An arginine on a helix of the target, a CBS domain-containing protein from Bacillota, stood out beside a largely hydrophobic surface. The starting 63-residue, three-helix minibinder met it with both acidic and nonpolar side chains. All structures and binding effects described here were computed rather than observed.

Target sequence: MPPVRKVLDLTLPLEACPAVRAEDTLQEAVAVLRAGTGRGQTALLVVDEAGQPVGILTLELVLHAFEPDFVETSTWKLPVFWSTFFDDKCREQVRRKVRDVMQPLETVAALEARDPLPKALHAMASSGLPLLPVVRDGRVIGVLRINELIEAIGKAIG

Starting binder sequence: PPPTREEREAAAEEGARIVQETGERYGLPDLIVRFKQLLAFIAAAQGKPAEAIEIGREFARMQ

Computed backbone of the complex, before any changes:
């Protein structure tokens, strides 16, 4: 019988996970996200001063923080948005703390290390999040990212 | 001297335009296109109009 793959098999450990601190600014978080976009990175883990996971920061949350209508439109055709963006609004938004923009981890359904991959796919599809925390014995041990999950499921099918 | 507001706005618009055209040409994910446009706007707002345009040009070259 082929080995049964589990969430743990694809889990990125905390120390390897791209992360920002809850007290970092959005400008700092944007820089980390920019560095990772070529590798398919669309979210960051957020940690507190002790390094404990406290949230998730996605590209959608960052875009919404700068302009609520930004996420809701498919194109940038409104000169009024650009004029408003160049007042002091951009400078104020880049100083916001990550903790004020992030999705708090207590609002995120975590995966168990022993969960089967189809359950993980369902959870990610249901949440719409590009990564979910993975827990074992009541502790967050890492994250599962959608890209690794899709790749693993594709190989198992194909 | 620091770039004027008009210079910063024009650079942001040019960088964003290049990103938009690139996204349409290659059928790129909307979130990535919008994020790159945001990077151009941030650079321009921080007084870096040349970087705003270069963000768009770099994005186009990488495709």

That arginine, target R34, formed salt bridges with binder E51 and E58 and lay against binder F35, L39 and I55. The binder's second helix supplied most of the interface and carried an R34 of its own. Each design introduced binder substitutions into the incumbent, the best design so far.

## Design 1

Introducing L38→V gave looser predicted binding. On helix 2, leucine had rested against target L63 and F66. Valine kept both and added target W76, while binder E13 lost contact with target W82. The shorter, β-branched side chain may have filled this hydrophobic patch less well.

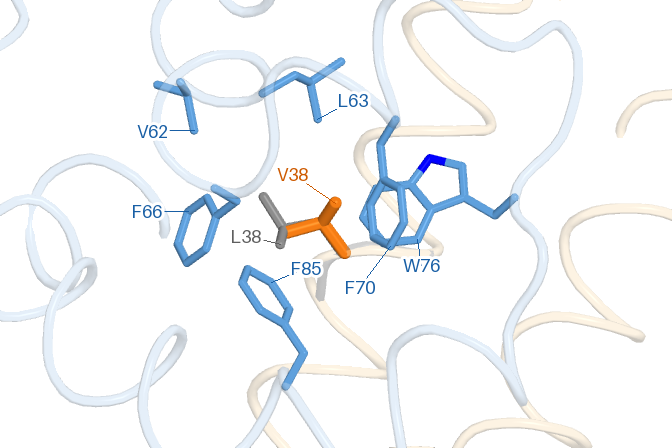
L38→V is shown near target L63, F66 and W76, with the old side chain gray, the new one orange and target residues blue. Throughout, dashed lines are the polar contacts of just the one model drawn; the text follows the consensus of the predictions, so the two can differ.

## Design 2

For Q37→W + A44→W, the prediction was a large loss relative to the incumbent. On helix 2, Q37 had touched target W76, whereas A44 had no consistent partner. The variant could not be placed reliably. Crowding by either tryptophan was plausible, but their effects were not separable.

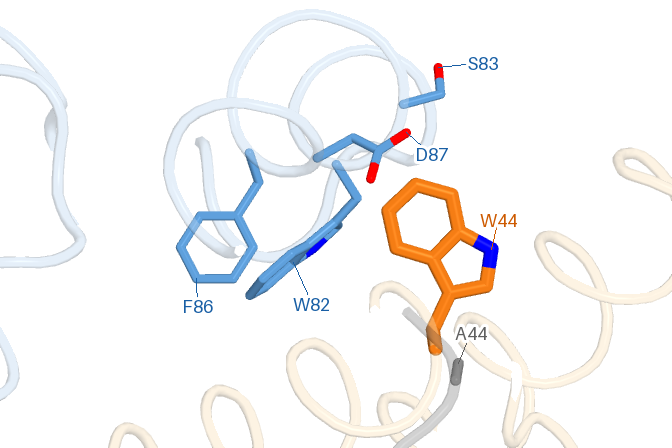
A44→W is shown with target W82, S83, F86 and D87.

## Design 3

F35→P + E51→Q yielded a much looser predicted binder than the incumbent. F35, on helix 2, had nestled among target V30, L33, R34, T37 and L59, and E51, on helix 3, had paired with target R34. No dependable complex emerged. Proline removed the aromatic ring and probably also distorted the helix, although it was not tested alone.

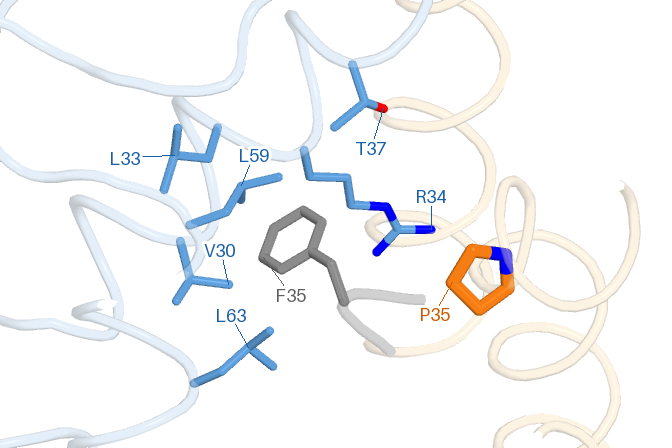
F35→P is overlaid on the earlier pose among target V30, L33, R34 and L59.

## Design 4

R34→M + Q37→P severely hindered modelled binding. Binder R34, on helix 2, had lain against target L63 and F70 and hydrogen-bonded to the backbone of target F70 and T73, while binder Q37 had met target W76. The new contacts were uncertain. Methionine cannot donate those hydrogen bonds and proline disrupts helices, so either could have contributed.

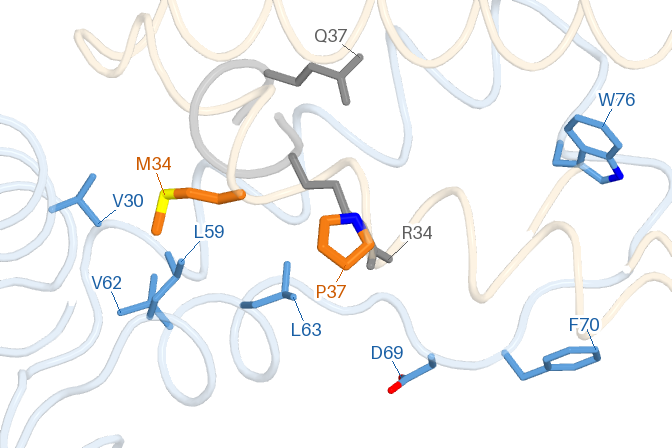
R34→M + Q37→P is shown with target L63, F70 and W76.

## Design 5

With E9→L + F35→Y, predicted binding became far looser. E9, on helix 1, had only grazed target S83, whereas F35 had occupied the patch around target V30, L33 and L59. The variant had no trustworthy placement. Burying tyrosine's hydroxyl there may have been costly, though a role for E9→L was not excluded.

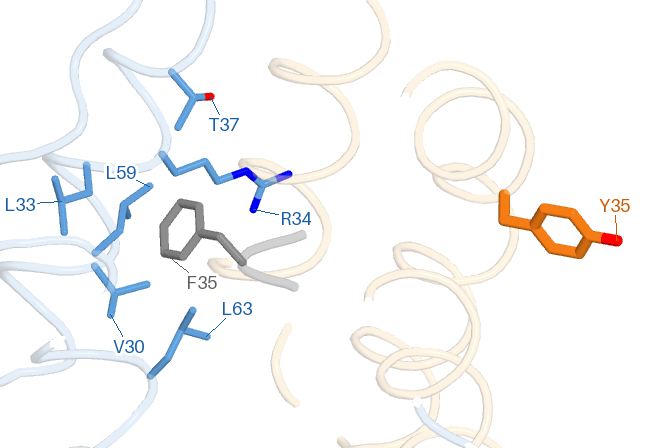
F35→Y is overlaid on the earlier pose among target V30, L33, T37 and L59.

## Design 6

The computed result for E9→I + F41→L was a large loss against the incumbent. E9 had been marginal to the interface, but F41, on helix 2, had leaned on target F81 and W82. The new arrangement was unresolved. Leucine may have matched these aromatic neighbours poorly, but neither substitution was isolated.

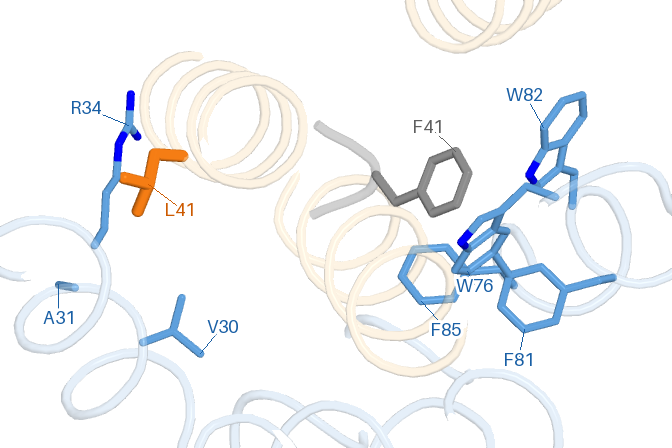
F41→L is overlaid on the earlier pose with target W76, F81 and W82.

## Design 7

Q37→E produced a far looser binder in the prediction. Glutamine had sat against target W76, and the glutamate variant could not be positioned with confidence. Because the two side chains are similar in size, the likely cost was a negative charge in a nonpolar setting.

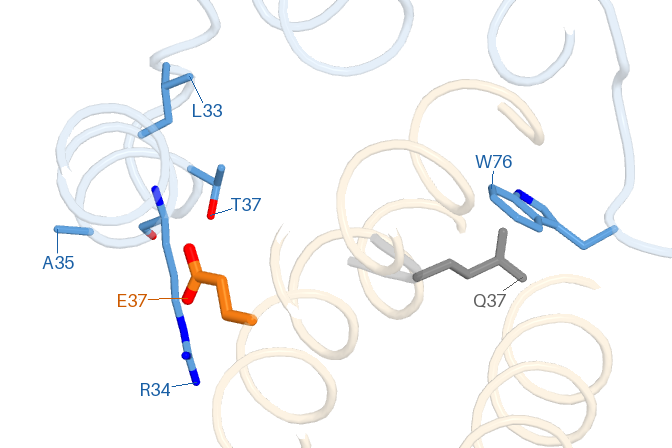
Q37→E is overlaid on the earlier pose with target R34, T37 and W76.

## Design 8

F35→M greatly hindered predicted binding. The ring's contacts with target V30, L33, R34, T37 and L59 gave way to an ill-defined complex. Methionine is nonpolar but flexible, which suggested that this patch needed the shape and rigidity of phenylalanine as well as its hydrophobicity.

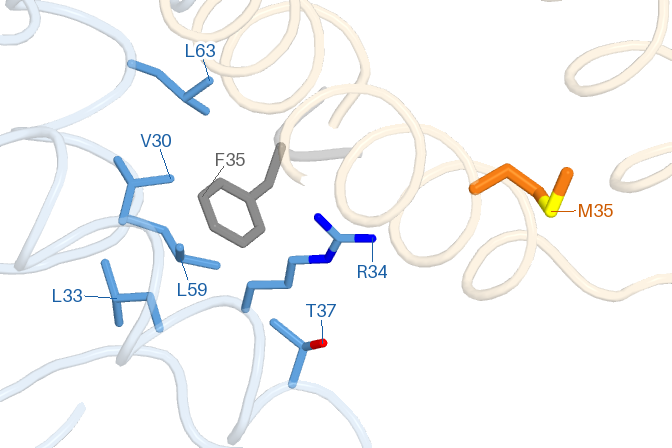
F35→M is overlaid on the earlier pose among target V30, L33, R34 and L59.

## Design 9

Introducing L31→N + F41→Y gave tighter predicted binding. On helix 2, L31 had abutted target E60. Asparagine kept that contact, added a hydrogen bond to it and reached target L59. Y41 retained target W82 and exchanged target F81 for W76 and F86, while binder E13 lost target W82.

An amide plausibly suited the acidic neighbour better than leucine, and tyrosine preserved a ring among aromatic partners. Neither could be credited alone, and both were carried forward in the new incumbent.

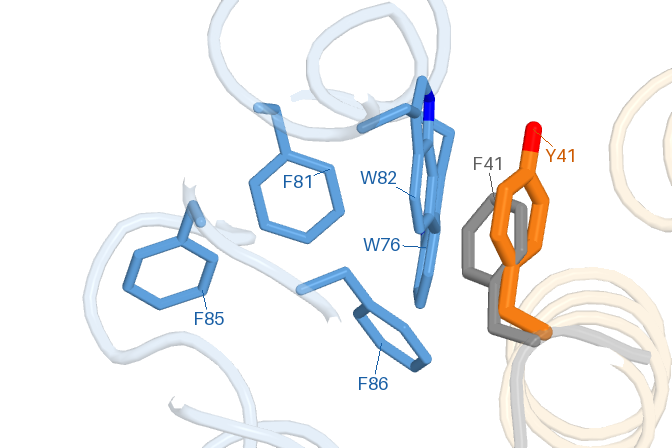
F41→Y is shown with target W76, F81, W82 and F86.

## Design 10

For F35→M + E58→N, the modelled result was a large loss relative to the new incumbent. F35 had filled its hydrophobic patch, and E58, on helix 3, had formed a salt bridge with target R34. No reliable geometry was obtained. Methionine had already been damaging alone, so the cost of removing the E58 charge remained unknown.

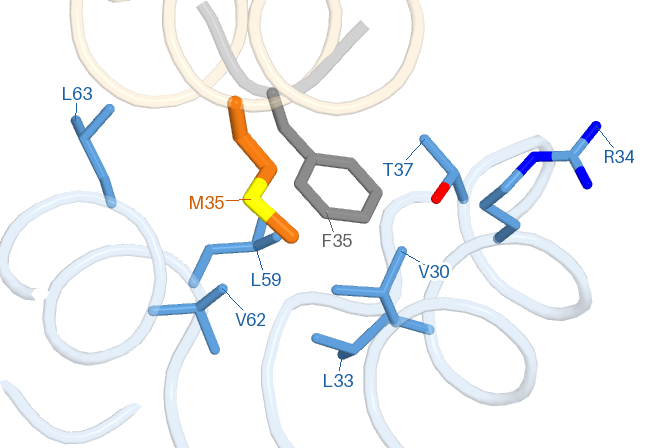
F35→M is shown with target V30, L33, R34 and L59.

## Design 11

E51→R made a much looser predicted binder than the incumbent. Glutamate had paired with target R34, and the variant's position on the target was uncertain. Reversing the charge probably set two arginines against each other.

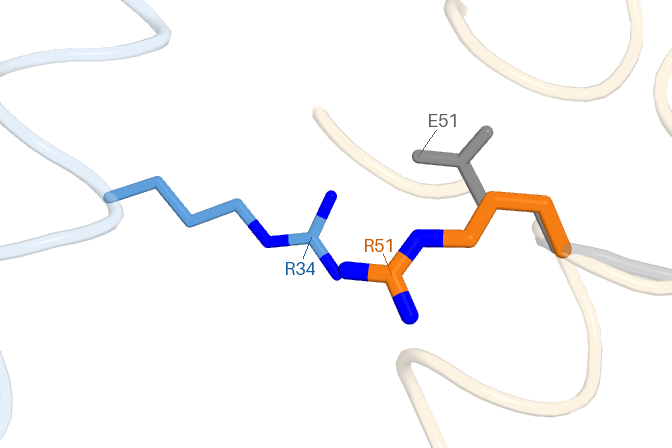
E51→R is overlaid on the earlier pose beside target R34.

## Design 12

R34→E + L38→K strongly hindered computed binding. Binder R34 had contacted target L63 and F70, and binder L38 had contacted target L63 and F66. The variant found no convincing placement. Burying a lysine in that nonpolar patch was a likely penalty, possibly compounded by the charge reversal.

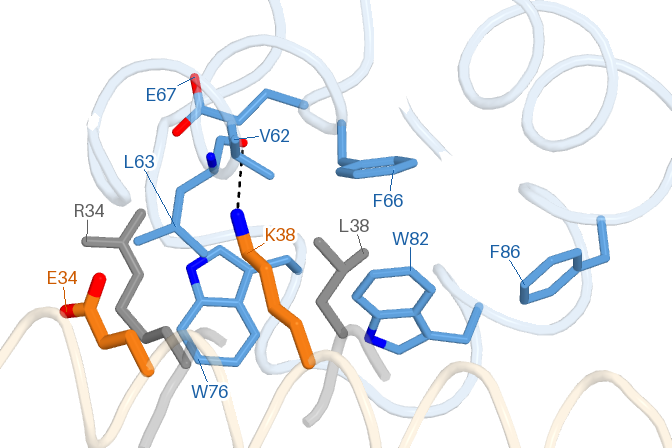
R34→E + L38→K is shown with target L63, F66 and E67.

## Design 13

With L38→I + I55→V, expected binding was far looser. I38 still met target L63 and F66, but V55, on helix 3, only brushed target R34, against which isoleucine had rested. Binder N31 lost its packing with target E60, as did binder I42 with target C90.

Binder E9 gained a hydrogen bond to target S83, binder R34 a salt bridge to target E67, and binder A45 a contact with target D87. These additions apparently did not offset the disturbed packing.

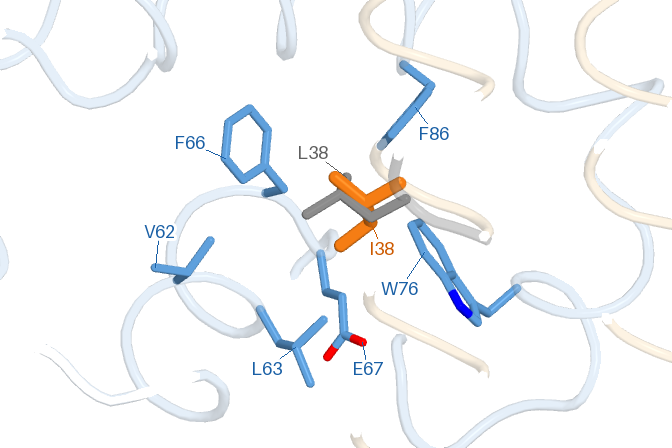
L38→I is shown with target L63, F66 and E67.

## Design 14

The prediction for R5→L + L38→V was a large loss against the incumbent. On helix 1, R5 had made a salt bridge with target D87 and a hydrogen bond to the backbone of target S83. Leucine merely touched that aspartate, while V38 kept target L63 and F66. Valine had been unfavorable alone, and losing the polar interactions probably added to the cost.

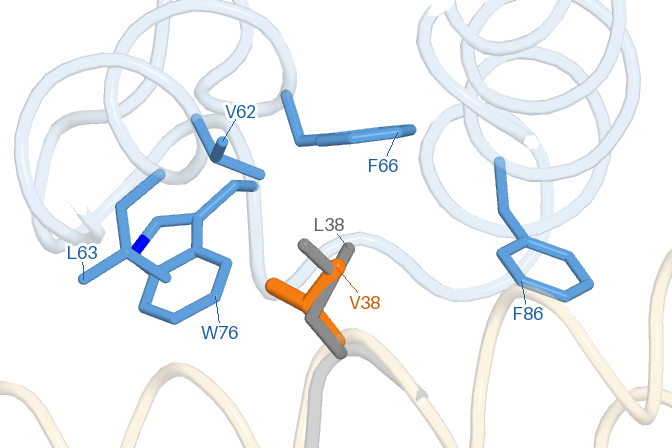
L38→V is shown with target L63, F66 and W76.

## Design 15

E51→A gave a binder predicted to be about as tight as the incumbent, and it was not carried forward. The salt bridge to target R34 disappeared, and alanine made no lasting contact. The bridge therefore seemed dispensable, perhaps because binder E58 also paired with that arginine. This pointed to the added positive charge or bulk as the problem with E51→R.

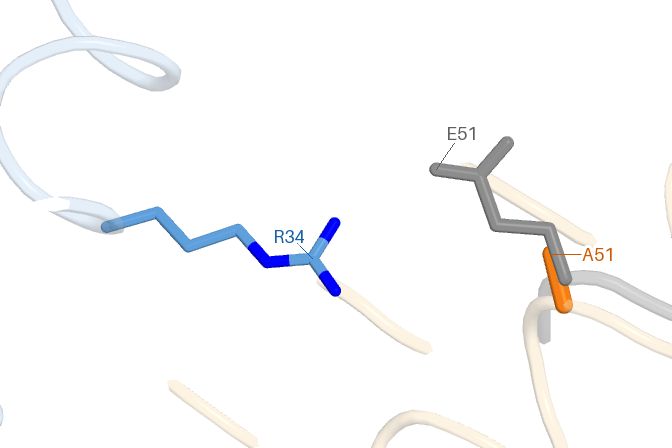
E51→A is shown beside target R34.

## Design 16

K36→W helped predicted binding and was retained. On helix 2, lysine had hydrogen-bonded to target T37. Tryptophan also made such a bond and lay against target R34 and T37, although binder F35 lost its contact with that threonine. The gain may have come from covering the arginine with an indole ring, removing a nearby positive charge, or both.

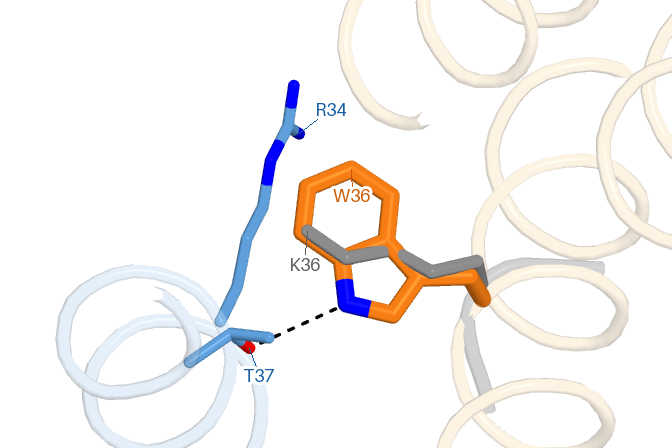
K36→W is shown with target R34 and T37.

## Final design and target preferences

The best design was L31→N + K36→W + F41→Y. It was predicted to bind far better than the starting design, with a confidently modelled interface.

Final binder sequence: PPPTREEREAAAEEGARIVQETGERYGLPDNIVRFWQLLAYIAAAQGKPAEAIEIGREFARMQ

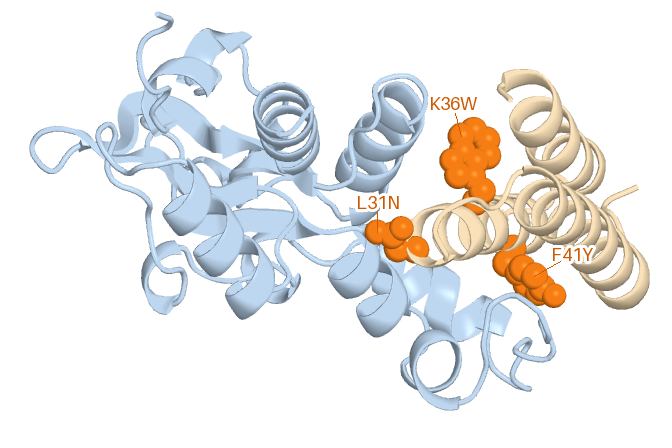
The final complex is shown with the target pale blue, the binder pale orange and the side chains that differ from the start as orange spheres.

The predictions favored a closely fitted nonpolar face on binder helix 2: phenylalanine at 35 against target V30, L33 and L59, leucine at 38 against target L63 and F66, and an aromatic ring at 41 among target F81, W82 and F86. Binder I42, never varied, extended this face to target C90 and V94.

Around target R34, the preferred binder placed tryptophan at 36 alongside L39, I55 and E58, while position 51 tolerated alanine. Its polar residues included N31 facing target E60, an arginine at 34 reaching the target backbone, a neutral glutamine at 37, and R5 and R8 near target T84 and D87.

Single substitutions indicated that the predictions disfavored methionine at binder position 35, glutamate at 37, valine at 38 and arginine at 51. Paired substitutions argued, less directly, against prolines in helix 2, tyrosine at 35, and isoleucine or lysine at 38.